Minibinder design against a riboflavin pathway reductase

The target was 2,5-diamino-6-(ribosylamino)-4(3H)-pyrimidinone 5'-phosphate reductase, an enzyme of riboflavin biosynthesis. Its site combined an arginine-rich loop, a nonpolar patch bordered by aspartates, and a neighbouring pocket.

Target sequence: MHVHVNAAASLDGKLSSRRREQVTISGDDDFARVDEIRATADAVAVGVGTVLADDPHLTLDDPGLVAAREDRGDSPHPARVVADSRARTPTDARILDDAATTYLLVSEAAPGGRREALEAAGAELVVAGAERVSLPDAFDALEARGVDRLMVEGGGELIFSLFEAGLVDELTLYVGSLVIGGRDAPTLADGDGFVSDFPRLSLRDVERVDDGVLLTYDC

Starting minibinder, 63 residues: VDRDEEDEIMEALLEMYEAFMKYMREEAEESGEGDEEFMELIEEVKKAYRRILAYFVYESDEY

Predicted complex (target, then binder):
């Protein structure tokens, strides 16, 4: 499975404010680029924190991209994936509607009543790991279900864990021309953090996009 | 707060959220067309409640 992490950050490396409110970082050309990545993916993944905070739909907005997928025999939208070790996804989340298949990656620690409620709401559960989702095992299960290309849009805890497990193949980062600041503002990779043996990436490309910079890395 | 206490708090908050939303949804169905201002207040509470849930997820570095 090919795993592509994509994010937008301020010049000082923040994805949103310290209040975790959405901040517009990307311009129109970067948004269009992101939509094209989604359209070519088999699934798009976020962490449960993003579902709670933003209530995303994770479907394609551009009817032209939907039509192009259908013309090649694909579903109108990519599958949606939520990393949700303890089943914190609300049953009324927009991501659970019937617009696309939704996989919830849960651990064995997820309460059985929560699992049943989420299945009844339309989720397909992937159970992997004891206390926290085992991302290697969960991704093997997604690949067995036909997910060959996975786009990950965040958040920082999920992205850190993907690097820790060595699961990232490609990273694209749009650096916007603004400063957000904030000691507690979310960044590209959060979690426990590395203290040694820092993952190194290979720079593939640098491009001006809108008023910012797009960085492309291979892992 | 240890992991077991955090799990209990989150489970209770989710149960309260879902019960509130179920009750509000049932009230809207029984009355047919709801008061637009009342429905906007429900949406504001929904958004604020979800931000509280997200806060706890982020504080625990959970995914």
């Amino acid at each position: 499975m090919h795993v592509h992490v994509n994010a937008a950050a301020s010049l000082d490396g923040k994805l949103s404010s310290r209040r975790r409110e959405q901040v517009t970082i990307s311009g129109d050309d970067d948004f269009a680029r992101v939509d094209e990545i989604r359209a070519t993916a088999d699934a798009v993944a976020v962490g449960v924190g993003t579902v709670l905070a933003d209530d995303p739909h994770l479907t394609l907005d551009d009817p032209g991209l939907v039509a192009a997928r259908e013309d090649r025999g694909d579903s109108p939208h990519p599958a949606r994936v939520v990393a949700d070790s303890r089943a914190r996804t609300p049953t009324d989340a927009r991501i659970l509607d019937d617009a696309a298949t939704t996989y919830l990656l849960v651990s064995e620690a997820a309460p059985g009543g929560r699992r049943e409620a989420l299945e009844a709401a339309g989720a397909e559960l992937v159970v992997a790991g004891a206390e926290r989702v085992s991302l290697p095992d969960a991704f093997d299960a997604l690949e067995a279900r036909g997910v060959d290309r996975l786009m990950v849009e965040g958040g920082g805890e999920l992205i850190f864990s993907l690097f820790e497990a060595g699961l990232v193949d490609e990273l694209t980062l749009y650096v916007g021309s603004l400063v957000i600041g904030g000691r507690d503002a979310p960044t590209l990779a959060d979690g426990d953090g590395f203290v040694s043996d820092f993952p190194r990436l290979s720079l593939r490309d640098v491009e001006r996009v809108d008023d910012g910079v797009l960085l492309t890395y291979d892992c | 707060v240890d992991r077991d206490e955090e799990d209990e708090i989150m489970e209770a908050l989710l149960e309260m959220y879902e019960a509130f939303m179920k009750y509000m949804r049932e009230e809207a169905e029984e009355s047919g067309e709801g008061d637009e201002e009342f429905m906007e207040l429900i949406e504001e509470v929904k958004k604020a409640y979800r931000r509280i849930l997200a806060y706890f997820v982020y504080e625990s570095d959970e995914y």

All structures and binding changes were computed, and none was measured in the laboratory. Initially, the binder's first helix lay along target Arg86, Arg88 and Thr91, its second covered target Leu52, and its tail reached the pocket near target Leu135. Each design was made from, and compared with, the best one so far, called the reference.

(1) The predicted binding call for E18A/Y58F/Y63I was a loss. Binder Ala18 gave up the glutamate's hydrogen bonds to target Thr91 and salt bridge to Arg114. Binder Phe58 lacked the hydroxyl that had bonded to the target backbone at Gly49 and Thr50. Binder Ile63 kept its backbone bonds to target Ser85 but filled less of the pocket than tyrosine. Any of these could have contributed.

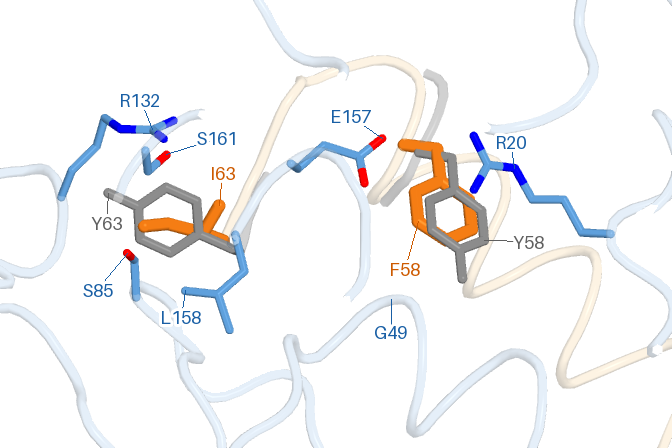
Y63I and Y58F near target Arg20, Gly49, Ser85 and Leu158, with old side chains gray, new ones orange and target residues blue. The close-ups each come from a single predicted structure, whose polar contacts are dashed; some don't hold up in repeat predictions, and the text doesn't count them.

(2) Set against the reference, E29K/R50F/V57N/S60L was predicted to bind better, and it became the new reference. Binder Phe50 surrendered the arginine's salt bridges to target Asp55 and Asp92 but covered Leu52, Pro90 and Ala93, a surface plausibly suited to a ring. Binder Lys46 now reached target Asp92, and binder Asn57 added a hydrogen bond to target Arg88. The binder's Leu60 only grazed the target, and its Lys29 made no lasting contact.

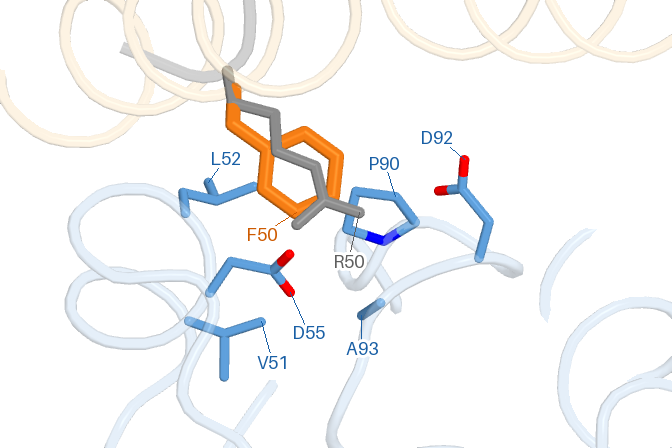
R50F among target Leu52, Asp55, Pro90, Asp92 and Ala93.

(3) When E18N/R25P/E62D was evaluated, it was predicted to bind far more loosely than the reference. No reliable pose emerged, so its contacts could not be read. Previously, binder Glu18 had paired with target Arg114, binder Arg25 with target Asp92, and binder Glu62 with target Arg86 and Arg88. Removing charges and placing proline within a helix were both possible causes.

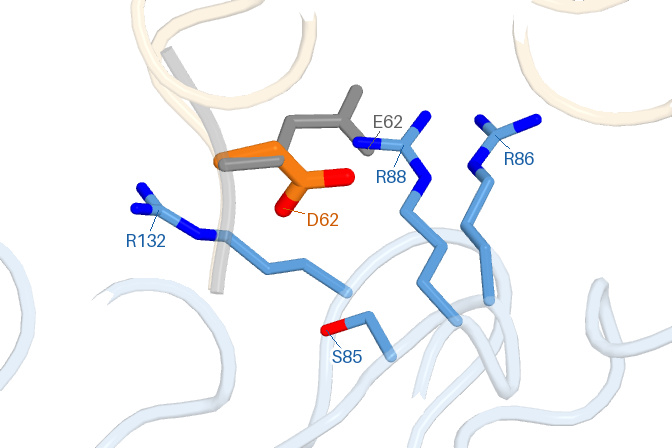
E62D beside target Ser85, Arg86, Arg88 and Arg132.

(4) With E18D/A54V/N57S/L60V, predicted binding got worse. Binder Asp18 still engaged target Arg114 and the Thr91 side chain, but lost the bond to the Thr91 backbone. Binder Ser57 no longer packed against target Leu52 or bonded to Arg88. Both new valines touched target Arg20, apparently without compensating for the reach lost by the shorter polar side chains.

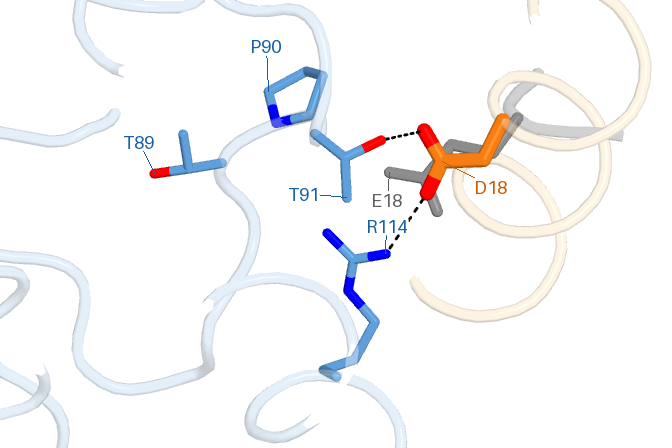
E18D beside target Pro90, Thr91 and Arg114.

(5) The computed call for D7T/E11D/R25G was a loss. Binder Thr7 could not reproduce the aspartate's salt bridges to target Arg86 and Arg88, and binder Asp11 only brushed those arginines. Binder Gly25 abandoned the salt bridge to target Asp92 and may also have loosened the helix. The result suggested that charge pairing along this helix mattered.

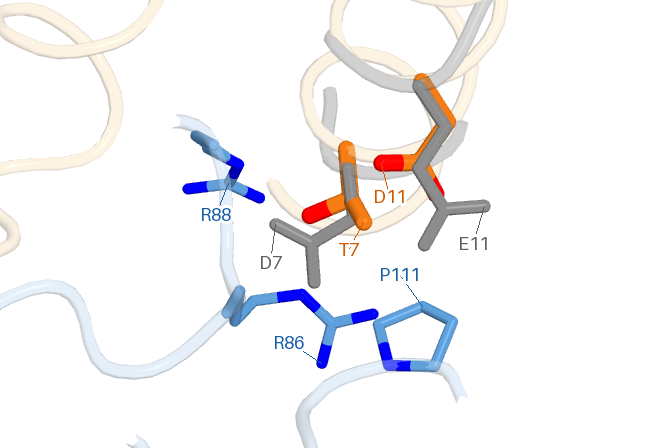
D7T and E11D near target Arg86, Arg88 and Pro111.

(6) Relative to the reference, M10F/E11F/Y58E bound better in the model and was carried forward. Where glutamate had scarcely touched target Pro111, binder Phe11 lay against Arg86, Arg88, Pro111 and Arg114. Binder Phe10 kept the methionine's contact with target Arg88 and added Leu52. Aromatic rings can rest on an arginine's flat guanidinium group and aliphatic stem, which may have helped here. Binder Glu58 also added a salt bridge to target Arg20, so the credit could not be divided.

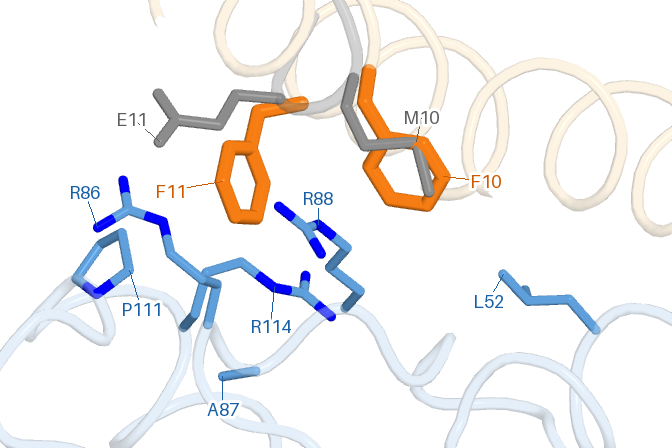
E11F and M10F with target Leu52, Arg86, Arg88, Pro111 and Arg114.

(7) The design carrying A19K/I52V/D61P was predicted to bind about as tightly as the reference, and was not retained. Binder positions 19 and 52 stayed clear of the target. Binder Pro61 removed a negative charge near target Glu157, touched Arg132 and bonded through its backbone to Arg88. These seemingly favorable contacts brought no evident benefit.

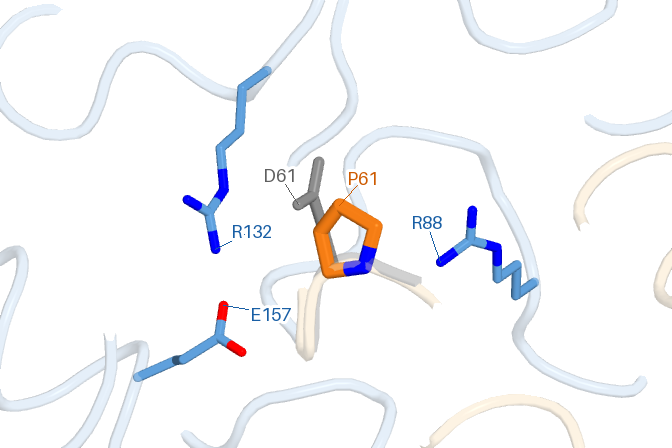
D61P near target Arg88, Arg132 and Glu157.

(8) When it came to R51V/D61Y/E62K/Y63W, modelled binding declined. Binder Val51 lost the salt bridge to target Glu21, while binder Lys62 lost a backbone bond to target Glu157 and brought positive charge near Arg20. Binder Tyr61 packed against target Arg86, and binder Trp63 preserved the tyrosine's pocket contacts while adding Val133. The altered charges offered the more visible explanation, although a cost from tryptophan could not be excluded.

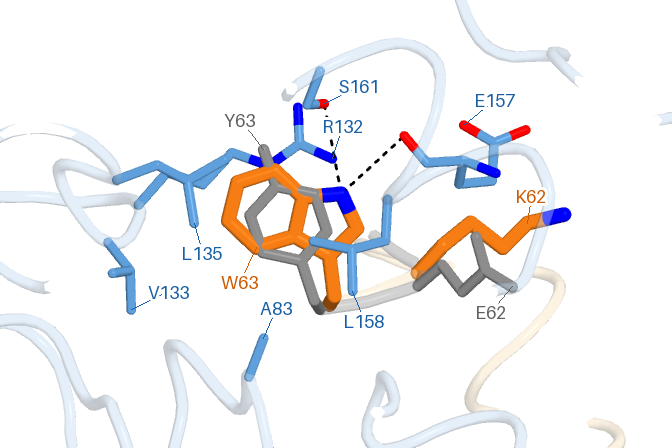
Y63W and E62K with target Ala83, Val133, Leu135, Glu157, Leu158 and Ser161.

(9) For F11Y/L14Q/A54W/N57Y, the predicted call was a loss. Binder Tyr11 and Gln14 bonded to the target backbone at Arg86 and Arg88 but gave up packing on those arginines. Binder Trp54 and Tyr57 spread further around target Leu52, while binder Phe10 lost touch with it. The new hydrogen bonds and bulk appeared to be a poor exchange for the earlier nonpolar fit.

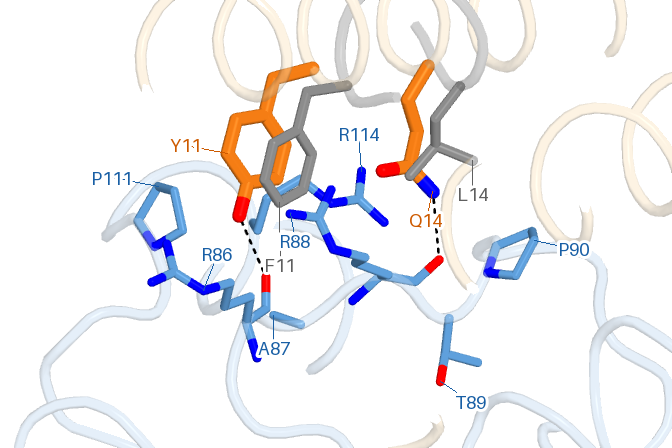
F11Y and L14Q along target Arg86, Arg88, Pro90, Pro111 and Arg114.

(10) Compared with the reference, F10E/R51K/E58Q/D61L was computed to bind worse. Binder Glu10 gained a salt bridge to target Arg88 but lost the ring's packing on that residue and Leu52. Binder Lys51 no longer paired with target Glu21, and binder Gln58 held target Arg20 by a hydrogen bond instead of a salt bridge. Binder Leu61 made only glancing contact. The added charge pair apparently did not offset these losses.

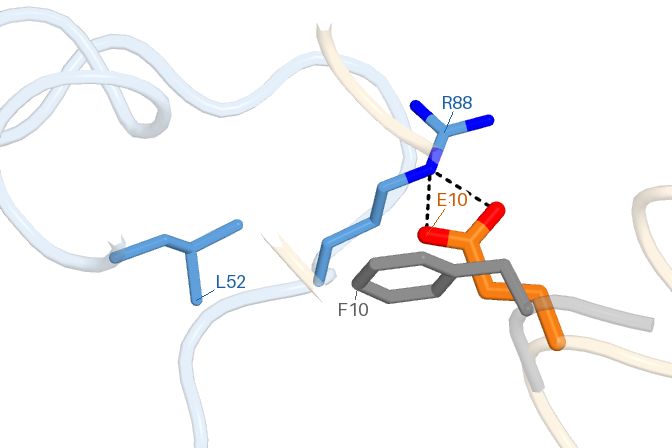
F10E beside target Leu52 and Arg88.

(11) On evaluation, M21Q/L60E/E62Q/Y63R was predicted to be a far looser binder than the reference. Binder Arg63 lost all of the tyrosine's pocket contacts, including the backbone bonds to target Ser85, and binder Gln62 also disengaged. Binder Glu60 paired with target Arg88, while binder Gln21 remained peripheral. A charged side chain probably suited the largely nonpolar pocket poorly, releasing the end of the tail.

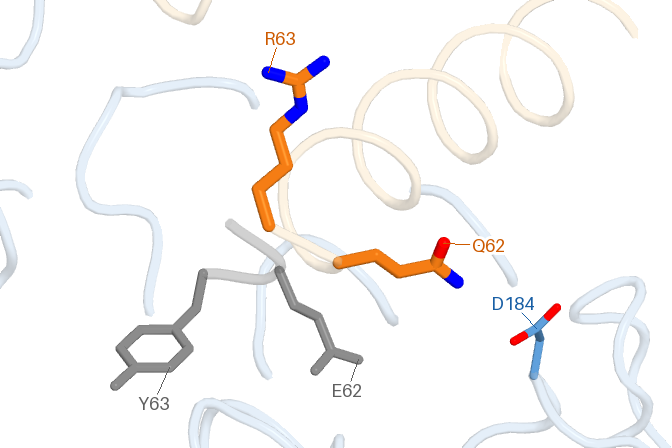
Y63R and E62Q with target Asp184, the old binder being superimposed on the new pose.

(12) With F10H/R51Q/L60H/E62I, expected binding worsened. Binder His10 kept target Arg88 but lost Leu52, and binder His60 lost the leucine's packing on target Arg88. Binder Gln51 forfeited the salt bridge to target Glu21, and binder Ile62 the backbone bond to target Glu157. The more polar histidines seemed weaker substitutes for nonpolar side chains, though their effect was not isolated.

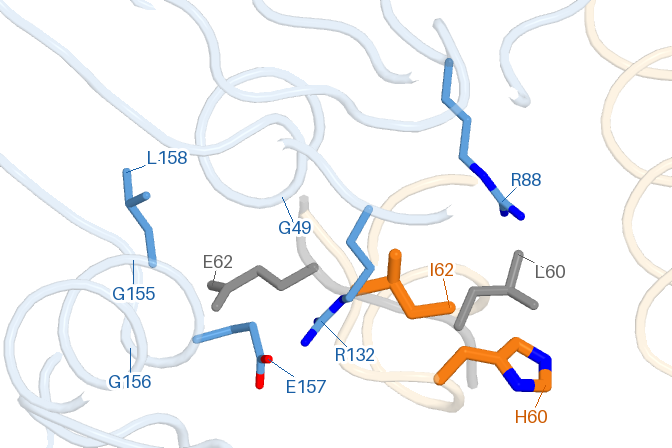
E62I and L60H near target Gly49, Arg88, Arg132 and Glu157.

(13) The predicted call for D7E/F38L/D61P/E62P was a gain, making it the reference. Binder Glu7 kept the salt bridges to target Arg86 and Arg88, and binder Leu38 lay outside the interface. The backbone of binder Pro61 bonded to target Arg88, and that of Pro62 to target Arg132. Binder Pro62 also packed on target Glu157, while binder Tyr63 gained target Val133. The prolines may have stiffened the tail and relieved repulsion, but D61P had brought no gain in design 7 and was probably insufficient alone.

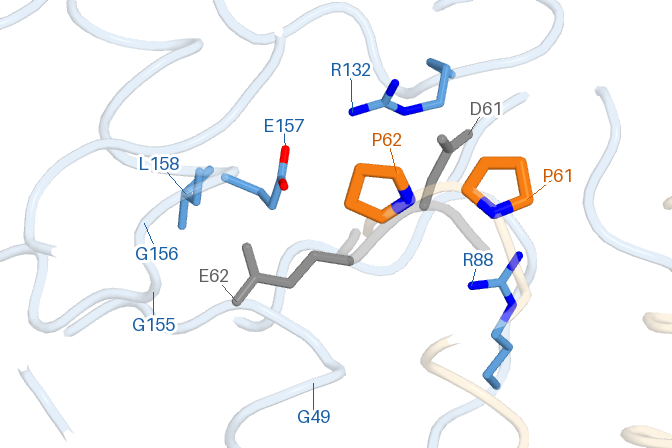
E62P and D61P with target Arg88, Arg132, Gly156 and Glu157.

(14) Against the reference, R25Q/F50R/L60I/Y63W was predicted to bind far worse. Binder Arg50 regained salt bridges to target Asp55 and Asp92 but lost packing on Leu52 and Ala93. Binder Gln25 and Lys46 both lost hold of target Asp92, whereas binder Ile60 and Trp63 kept their predecessors' contacts. The direction agreed with design 2 in suggesting a preference for phenylalanine at position 50, but the contacts did not fully explain the size of the drop.

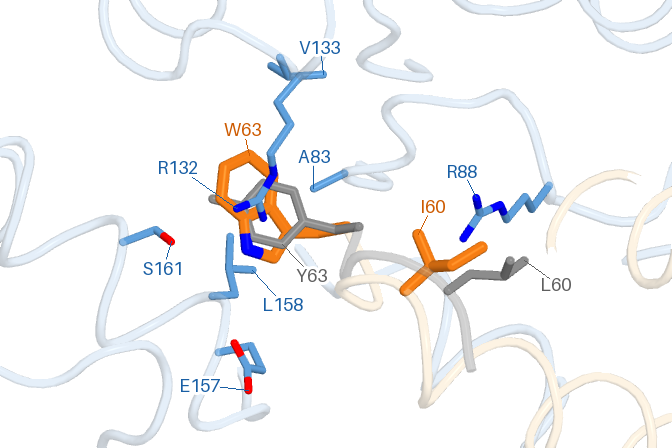
Y63W and L60I with target Ala83, Arg88, Val133, Glu157, Leu158 and Ser161.

(15) The F11M/F50T/L60E design was modelled as a looser binder than the reference. Binder Met11 lost target Arg88 and Pro111. Binder Thr50 bonded to the backbone of target Leu52 but left Asp55, Pro90 and Ala93 without the ring's cover, and binder Glu60 hardly reached target Arg88. Reduced packing was the likeliest explanation.

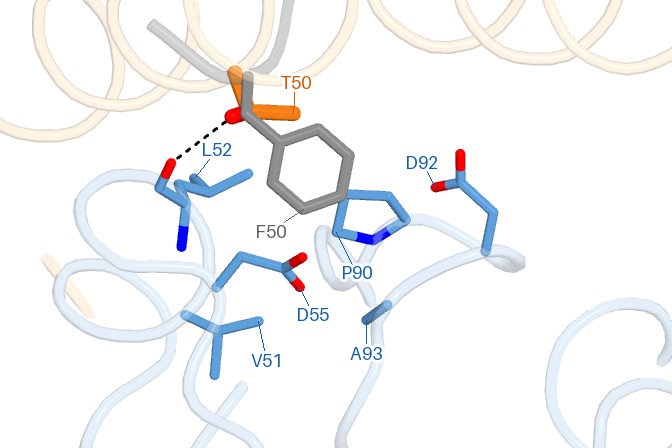
F50T among target Leu52, Asp55, Pro90 and Ala93.

(16) As for E7D/R51K/L60F, predicted binding got worse. Binder Asp7 and Lys51 preserved the existing salt bridges. Binder Phe60, however, made no stable contact where leucine had packed on target Arg88, and neighbouring Pro61 lost its backbone bond to that arginine. This pointed tentatively to a poorer fit of the tail.

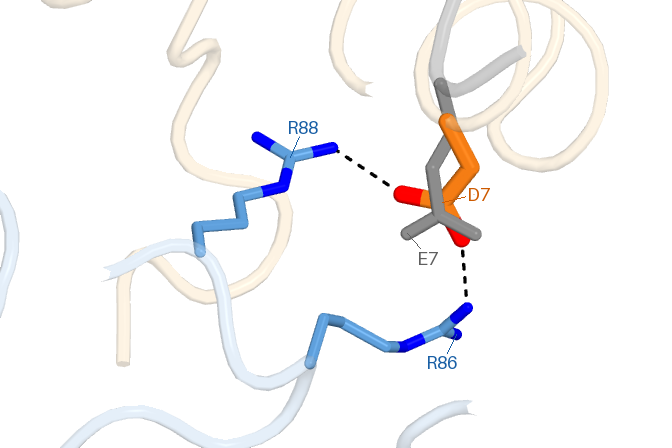
E7D beside target Arg86 and Arg88.

(17) The computed call for F20L/S31V/A54K was a loss. Binder Lys54 reached beyond the alanine's contact with target Leu52 to Ala53 and the backbone of Arg19 and Arg20, but binder Arg51 lost its salt bridge to target Glu21. The lysine may have disturbed that pairing. Binder positions 20 and 31 made no lasting target contact, although effects on the binder's fold remained possible.

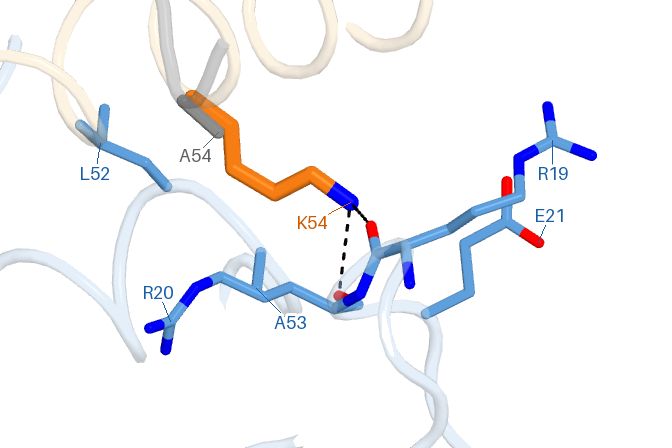
A54K near target Arg19, Arg20, Glu21, Leu52 and Ala53.

Design 13 was the best overall, accumulating the replacements of designs 2, 6 and 13. It was predicted to bind far better than the starting minibinder, with a confidently modelled interface.

Final sequence: VDRDEEEEIFFALLEMYEAFMKYMREEAKESGEGDEELMELIEEVKKAYFRILAYFNEELPPY

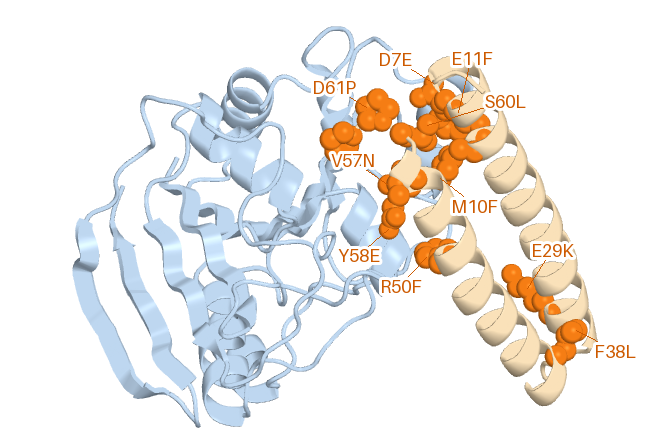
The final complex, with the target pale blue, the binder pale orange and side chains that differ from the start as orange spheres.

Because replacements were always made in groups, preferences at single positions remained inferences. The predictions favored nonpolar cover over the centre of the site: binder Phe10, Phe11 and Leu14 along target Arg88 and its neighbours, and binder Phe50 over target Leu52, Pro90 and Ala93. Small Ala54 and hydrogen-bonding Asn57 completed the binder's contact around target Leu52. Around this centre, they favored complementary charges, with an acid at binder position 7 for target Arg86 and Arg88, glutamate at 18 for target Thr91 and Arg114, and glutamate at 58 for target Arg20. Binder Arg25 and Lys46 served target Asp92 and Asp55, and binder Arg51 served target Glu21.

In the binder's tail, the predictions favored Leu60 against target Arg88, prolines at 61 and 62, and Tyr63 in the pocket formed by target Ala83, Val133, Leu135 and Leu158, with its backbone bonded to Ser85. They disfavored designs that exchanged the central rings for polar or charged side chains, removed the surrounding salt bridges, enlarged binder position 54, put proline or glycine at 25, or placed arginine in the terminal pocket.